Q: A phenylalanine sits in the middle of this site, a helical turn from a tryptophan. The target is a phage tail assembly chaperone from Micrococcaceae, or possibly one domain of it, and the binder is a 64-residue minibinder.

Target: MGFDPNEPEQRRQLRAAMKAADISLSELWLKYFGLSGDAGEYEVEAYLQGLLSLPPMQRDLLALAANELIDDLPRPRAPYSDDFDGGTESGSDGSAASEDGSGRQADADE

Starting binder: SSREAQIDELIRRLREAAREHDEPLSESLFEMLRKKLEAAASEEEFQRNLDRGWGVVESIAARN

Folding the sequences together gives this model.
């Protein structure tokens, strides 16, 4: 088995992460440059398009750049019922008013 | 200083290009770029790194 399957899959997963996190080439490269990456922006673009191979250490620096950008983003969170502005500051215990309209299935609600 | 002015102009244009093309860049990236440019050990390294930054401006503009 004479080829390295890791590079195409690494590239594919990097592109997927960039798309999911809305990371542009410019963001990726600026971060990568700040981490002392060796490739120019044109070379990184060619790598992402599958037109150029990069050494493993440079591919790993690109992954590190993307992961640091992702780590700086707020993580998606599902809201609790009291996370909405219309709920005021009445607290998280659901309050006495029964207007929340939540679809909870808590066993205690029997 | 002349380095400061050149860095300021690059960052200003990056901000403009990012806005013009709906590719927002965070202020932390601009700060990181500034620090990397300021840390250049020689004038040749500074000019090379500055040119690479201007390449990003061109790349953003060429995207459309």
């Amino acid at each position: 088995m004479g080829f390295d399957p890791n590079e195409p899959e690494q590239r594919r997963q990097l592109r997927a992460a960039m798309k999911a996190a809305d990371i542009s080439l410019s963001e990726l490269w600026l971060k990568y440059f700040g981490l002392s990456g060796d490739a120019g922006e044109y070379e990184v673009e060619a790598y992402l398009q599958g037109l150029l191979s990069l050494p493993p250490m440079q591919r790993d620096l690109l992954a590190l750049a993307a992961n640091e950008l992702i780590d700086d983003l707020p993580r998606p969170r599902a809201p609790y019922s009291d996370d909405f502005d219309g709920g005021t500051e009445s607290g998280s215990d659901g309050s006495a008013a029964s207007e929340d309209g939540s679809g909870r299935q808590a066993d205690a609600d029997e | 200083s002349s380095r400061e002015a050149q860095i300021d102009e690059l960052i200003r244009r990056l901000r403009e290009a990012a806005r013009e093309h709906d590719e927002p860049l965070s202020e932390s990236l601009f700060e990181m770029l500034r620090k990397k440019l300021e840390a250049a050990a020689s004038e040749e390294e500074f000019q090379r790194n500055l040119d690479r930054g201007w390449g990003v401006v061109e790349s953003i503009a060429a995207r459309n």

How do they meet?

A: The binder's second and third helices lie against the target's Trp29, Leu30 and Phe33 and reach the loop that follows. All structures and binding effects here are computed predictions, not measurements. Each variant alters the binder and is compared with the baseline, the best design so far.

Q: Binder Leu33 rests on target Leu30 and Phe33. How does L33I fare?

A: It is predicted to fare far worse, with no reliable binding pose. Branching next to the backbone may spoil the fit.

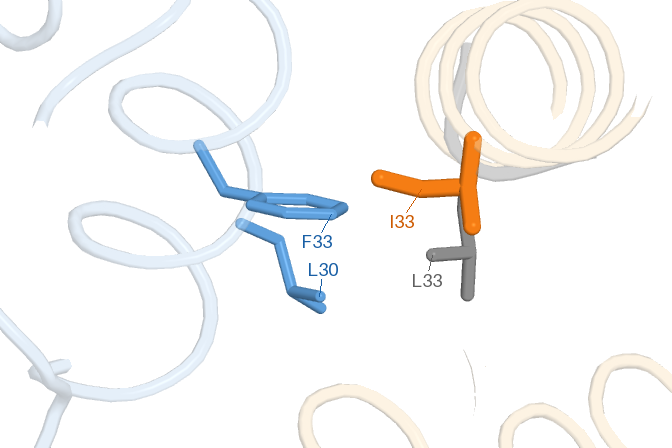
L33I beside target Leu30 and Phe33, with the old side chain gray, the new one orange and target residues blue. Each close-up shows one of several predicted models, with close polar atoms joined by dashes; the description keeps to bonds found in a majority of the models.

Q: Binder Arg52 lies against target Trp29 and hydrogen-bonds to the backbone of target Asp38. What would you expect from R52Y?

A: Expect much weaker binding. The binder cannot be placed with confidence, perhaps because a rigid ring cannot follow the path of arginine's flexible chain.

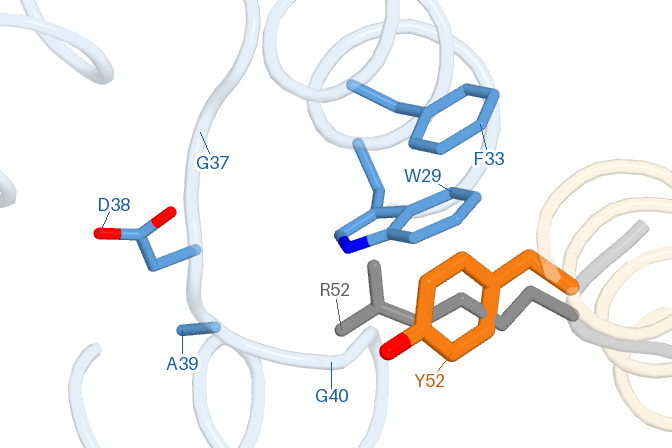
R52Y with target Trp29, Phe33 and Asp38.

Q: Binder Met32 touches target Lys31, Gly34 and Leu35, while binder Asn49 meets target Phe33 and binder Ile60 meets target Ser26. Would binding stay the same with M32N/N49V/I60Y?

A: No, predicted binding drops sharply. No convincing complex forms, and the loss cannot be assigned to one substitution.

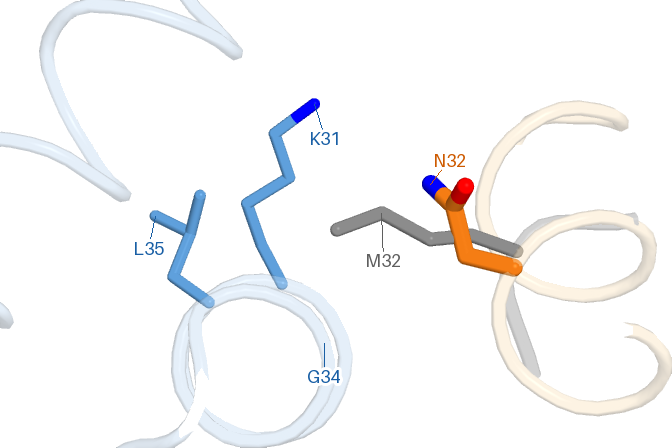
M32N near target Lys31, Gly34 and Leu35, with the variant overlaid on the baseline pose.

Q: How does R52P fare, replacing the arginine that meets target Trp29 and Asp38?

A: Far worse in the prediction, with no dependable pose. Proline lacks a backbone amide hydrogen and probably disrupts the binder's third helix.

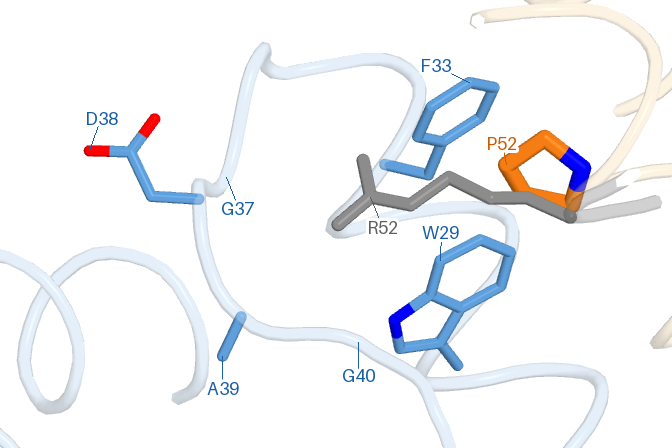
R52P with target Trp29, Phe33 and Asp38.

Q: What would you expect from M32R, where methionine lies along target Lys31, Gly34 and Leu35?

A: Expect much weaker binding. The placement is uncertain, but a positive charge beside target Lys31 is a plausible cause.

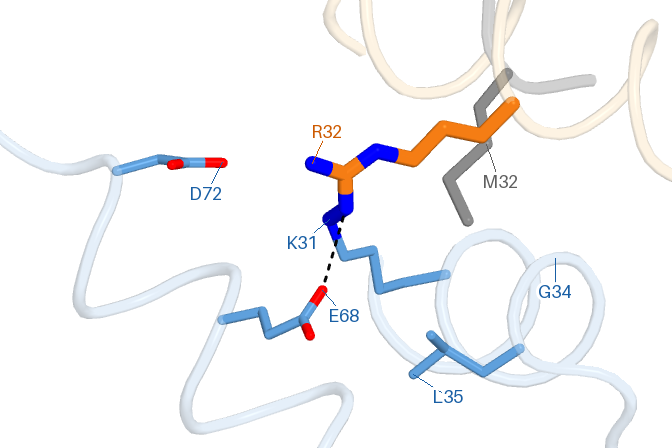
M32R with target Lys31, Leu35 and Glu68.

Q: Binder Asn49 touches target Phe33. If N49D were the only difference, would binding hold?

A: No, it is predicted to decrease. Aspartate still touches the ring, and binder Leu14 gains target Leu30, but binder Leu25 leaves target Ser26 and binder Lys36 loses its hydrogen bond to target Ser36. A negative charge may sit poorly against the aromatic surface.

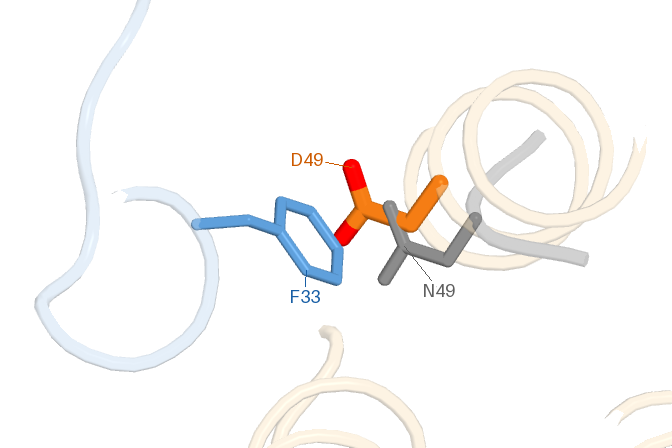
N49D beside target Phe33.

Q: Binder Leu29 meets target Glu27, Lys31 and Leu69; binder Met32 meets target Lys31, Gly34 and Leu35; binder Val56 meets target Ser26, Trp29 and Leu30. How does L29F/M32I/V56L fare?

A: It is predicted to fare far worse, leaving no clear docking arrangement. The replacements are all hydrophobic, so shape probably matters, though the culprit is unknown.

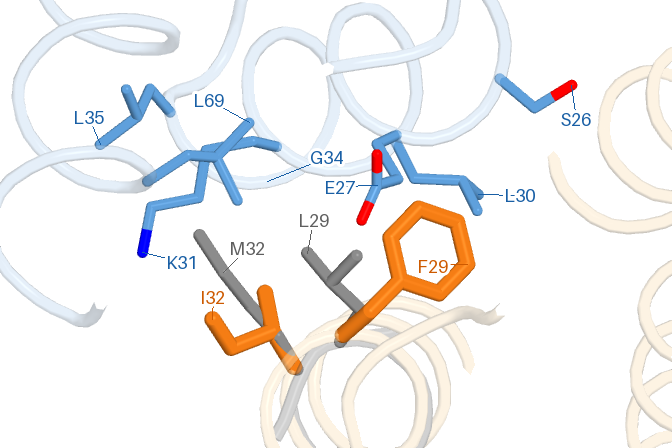
L29F and M32I near target Glu27, Lys31 and Leu35, overlaid on the baseline pose.

Q: What would you expect from M32N alone, given methionine's contacts with target Lys31, Gly34 and Leu35?

A: Expect roughly unchanged binding, so the baseline stays. Asparagine only grazes target Lys31 and Gly34, and binder Leu29 loses target Leu69. Methionine's packing seems dispensable, which suggests that M32N/N49V/I60Y suffers from its other substitutions or from the combination.

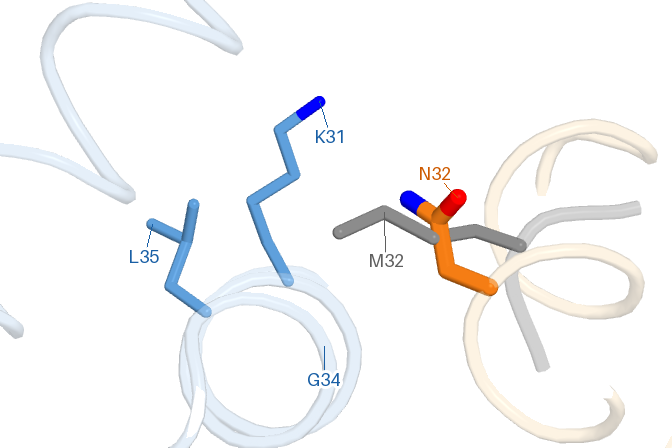
M32N with target Lys31, Gly34 and Leu35.

Q: Binder Asn49, Arg52 and Val56 together cover target Ser26, Trp29, Leu30, Phe33 and Asp38. Would binding remain the same with N49E/R52E/V56I?

A: No, computed binding falls steeply, with no trustworthy pose. New negative charges near target Asp38 and Glu41 could be responsible, but no substitution is isolated.

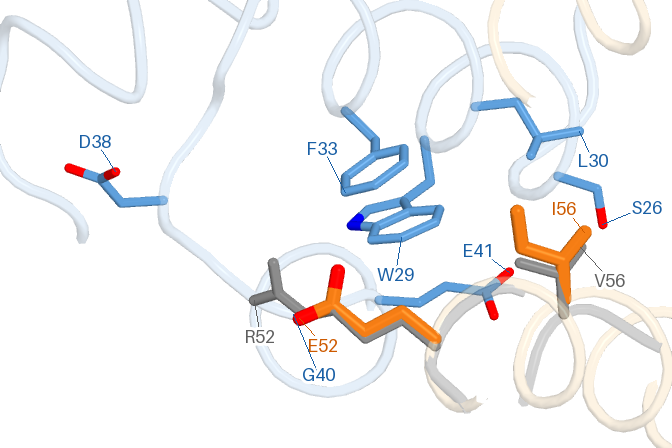
R52E and V56I near target Trp29, Asp38 and Glu41, overlaid on the baseline pose.

Q: Binder Lys36 leans on target Phe33 and hydrogen-bonds to target Ser36. How does K36R fare?

A: It is predicted to fare far better and becomes the baseline. Arginine lies against target Phe33 and Ser36 and hydrogen-bonds to the backbone of target Phe33 and Gly37, while binder Leu29 loses target Leu69. Its broad guanidinium group probably suits the carbonyl oxygens exposed where the target helix ends.

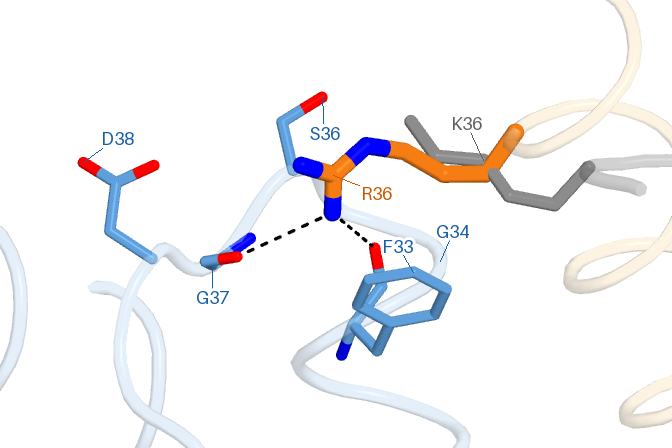
K36R with target Phe33, Ser36 and Gly37.

Q: In this baseline, binder Asn49 touches target Phe33, binder Arg52 meets target Trp29 and Asp38, and binder Val56 touches target Trp29. What would you expect from N49Y/R52Q/V56F?

A: Expect weaker binding. Tyrosine and glutamine both touch target Phe33, glutamine keeps the backbone bond to target Asp38, and phenylalanine spans target Ser26, Trp29, Leu30 and Glu41. Target Leu30 gains binder Leu33 but loses binder Leu25, and binder Glu23 loses a hydrogen bond to target Ser24. Added bulk may shift the binder.

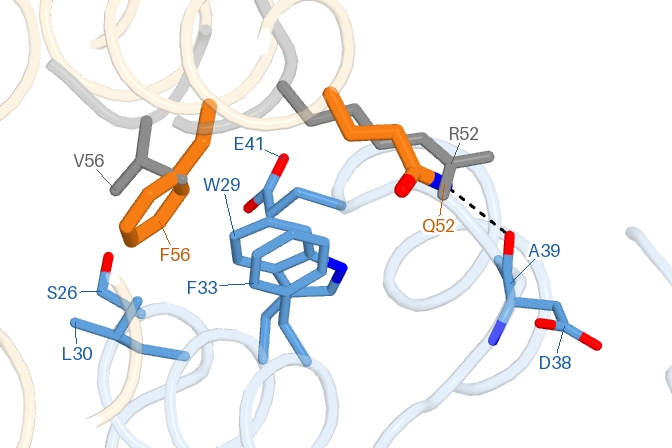
R52Q and V56F with target Trp29, Leu30, Phe33 and Asp38.

Q: If V56F were the only difference, replacing the valine on target Trp29, would binding stay the same?

A: No, it is predicted to decrease. The ring again reaches target Ser26, Trp29, Leu30 and Glu41, and binder Leu33 gains target Leu30, but the bond from binder Glu23 to target Ser24 disappears. Phenylalanine seems too large here, despite touching more of the target.

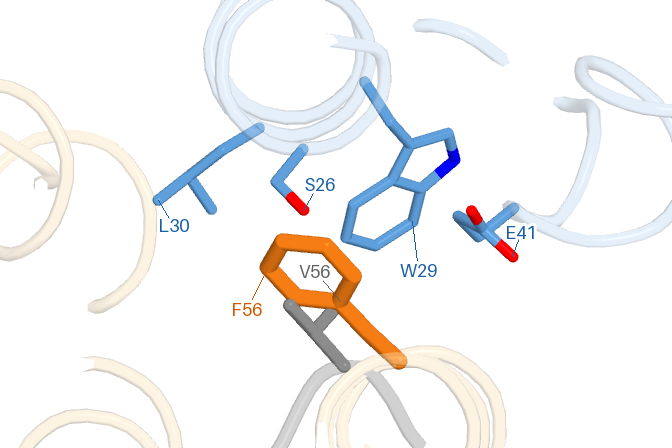
V56F with target Ser26, Trp29, Leu30 and Glu41.

Q: Binder Gly53 has no steady target contact, while binder Asn49 and Arg52 cover target Phe33, Trp29 and Asp38. How does N49Y/R52Q/G53L fare?

A: It fares better in the prediction, and all three join K36R in the baseline. Tyrosine rests on target Phe33, glutamine on target Trp29, and leucine bridges both rings. Binder Leu14 and Leu33 also gain target Leu30.

There are costs: the hydrogen bonds to target Asp38 and, from binder Ser59, to target Glu41 vanish. Binder Leu25 and Leu29 leave target Ser26 and Glu27 respectively, and binder Glu23 nears the like-charged target Glu27. Covering the aromatic pair probably outweighs these, though leucine's share is not isolated.

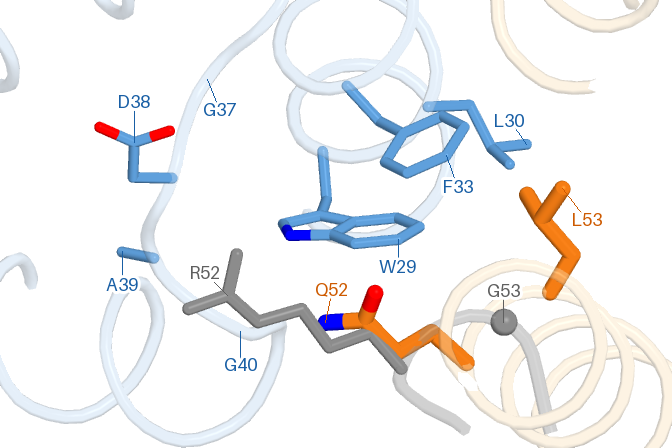
R52Q and G53L with target Trp29, Leu30 and Phe33.

Q: Binder Glu23 now bonds to target Ser24, binder Leu25 touches target Glu27 and Leu30, and binder Leu29 touches target Leu30 and Lys31. What would you expect from E23Q/L25F/L29F?

A: Expect much weaker binding. No credible pose emerges. Crowding by the rings might outweigh any relief of charge repulsion, but the effects cannot be separated.

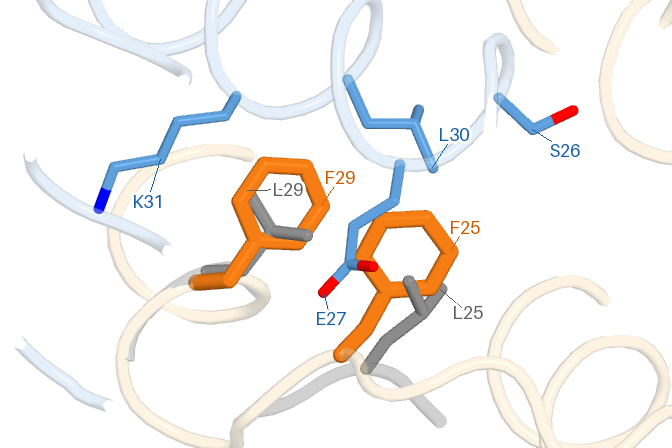
L25F and L29F near target Glu27, Leu30 and Lys31, overlaid on the baseline pose.

Q: Binder Val56 now sits on target Trp29 and Leu30. Would V56F leave binding unchanged in this setting?

A: No, predicted binding decreases greatly. Phenylalanine touches target Ser26 and Leu30 but misses the tryptophan, and binder Ile60 loses target Ser26. The neighboring binder Leu53 may leave even less room for a ring.

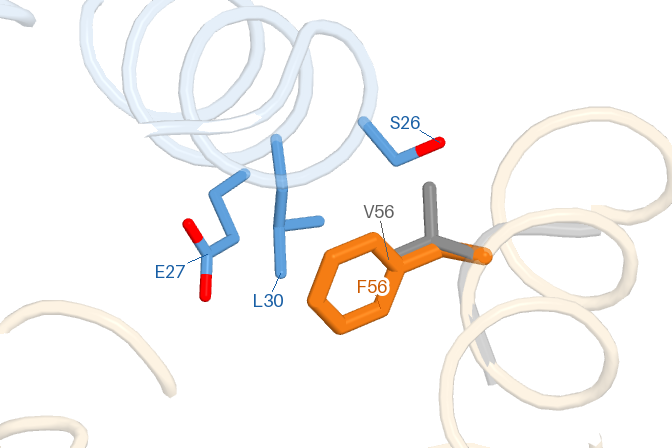
V56F near target Ser26, Glu27 and Leu30, with the baseline binder overlaid on the variant's pose.

Q: Binder Leu14 touches target Leu30, binder Leu29 touches target Leu30 and Lys31, and binder Leu53 spans target Trp29 and Phe33. How does L14D/L29A/L53V fare?

A: Far worse by prediction, and the binder finds no definite position. Shortening two leucines and charging another probably strips hydrophobic cover and may destabilize the fold.

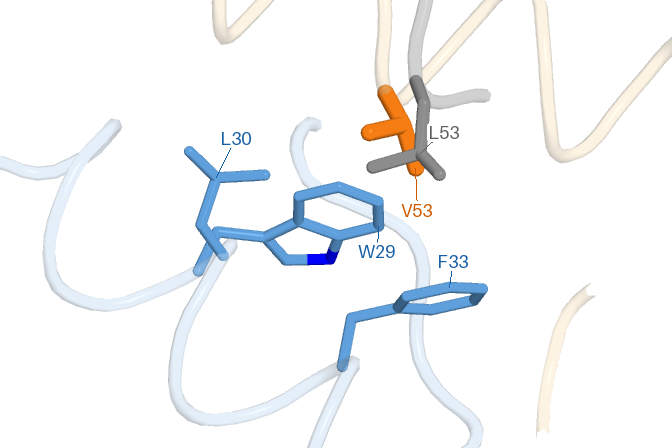
L53V with target Trp29, Leu30 and Phe33.

Q: Binder Arg15 makes no lasting target contact, binder Gln52 touches target Trp29, and binder Leu53 meets both target rings. What would you expect from R15M/Q52Y/L53F?

A: Expect much weaker binding. Without a reliable pose, contacts cannot explain it, although tyrosine at binder position 52 also fares badly in R52Y.

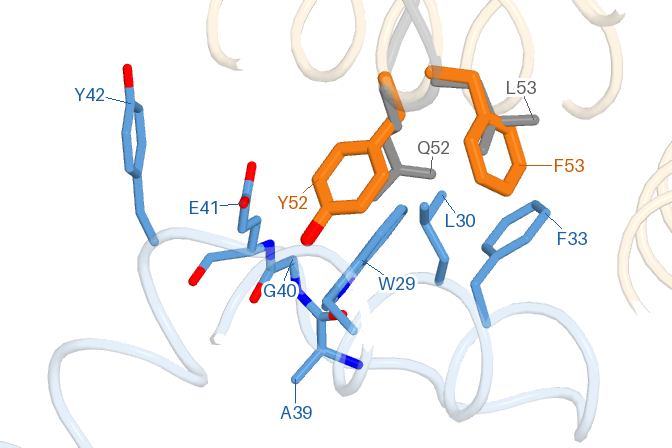
Q52Y and L53F near target Trp29 and Phe33, overlaid on the baseline pose.

Q: Binder Asp22 has no steady target contact, binder Arg36 bonds to the backbone of target Phe33 and Gly37, and binder Tyr49 rests on target Phe33. Would binding hold with D22P/R36K/Y49N?

A: No, it is predicted to fall sharply. Proline makes no steady contact either, asparagine keeps target Phe33, and binder Glu23 now touches target Glu27. Lysine meets target Phe33 and Ser36 without the backbone bonds. Their loss is a likely cause, given K36R, though the other substitutions may contribute.

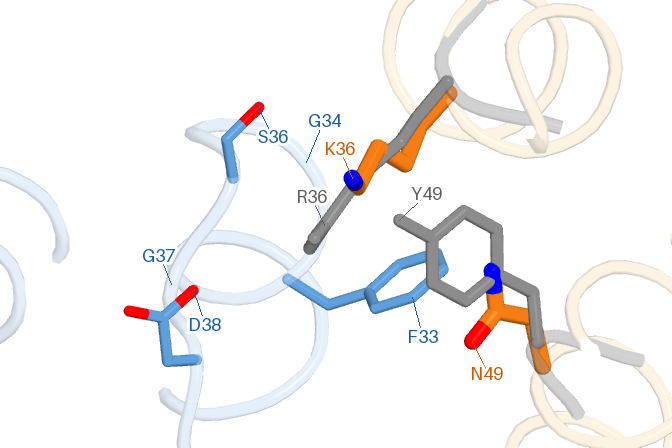
R36K and Y49N with target Phe33, Ser36 and Gly37.

Q: Binder Met32 still lies along target Lys31, Gly34 and Leu35. How does M32R fare against this baseline?

A: It is predicted to fare far worse. Arginine touches target Gly34 and forms a salt bridge with target Glu68, but sits close to target Lys31. The salt bridge apparently cannot repay that repulsion.

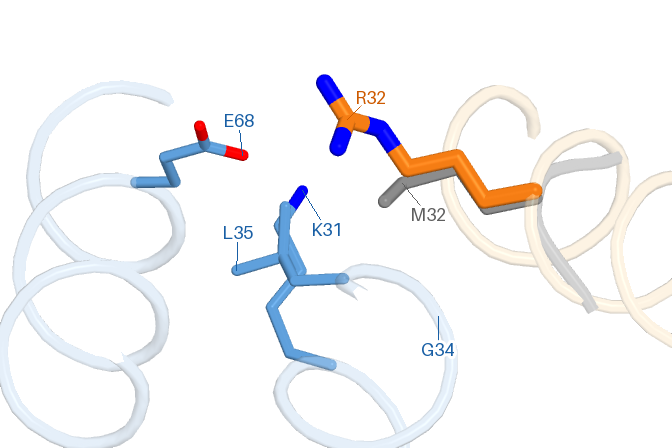
M32R with target Lys31, Gly34 and Glu68.

Q: Which design comes out best overall?

A: The one carrying K36R/N49Y/R52Q/G53L. It is predicted to bind far better than the start, with a confidently modelled interface.

Final binder: SSREAQIDELIRRLREAAREHDEPLSESLFEMLRKRLEAAASEEEFQRYLDQLWGVVESIAARN

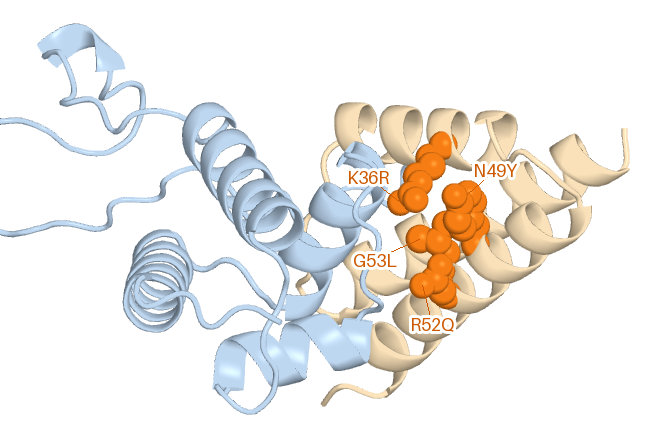
The final complex, with the target pale blue, the binder pale orange and side chains that differ from the start as orange spheres.

Q: What does this target want from a binder?

A: The predictions favor arginine at binder position 36, bonding to the backbone of target Phe33 and Gly37, together with close-fitting cover for target Trp29, Leu30 and Phe33. Binder Tyr49, Gln52 and Leu53 are favored as a set, with the leucine spanning both rings. A compact valine suits binder position 56, and binder leucines 14, 25, 29 and 33 surround target Leu30. Binder position 32 accepts methionine or, in the starting design, asparagine.

On the binder, the predictions disfavor arginine at 32, isoleucine at 33, aspartate at 49, proline or tyrosine at 52, and phenylalanine at 56. They favor side chains that match the local shape and charge over ones that merely reach more of the target.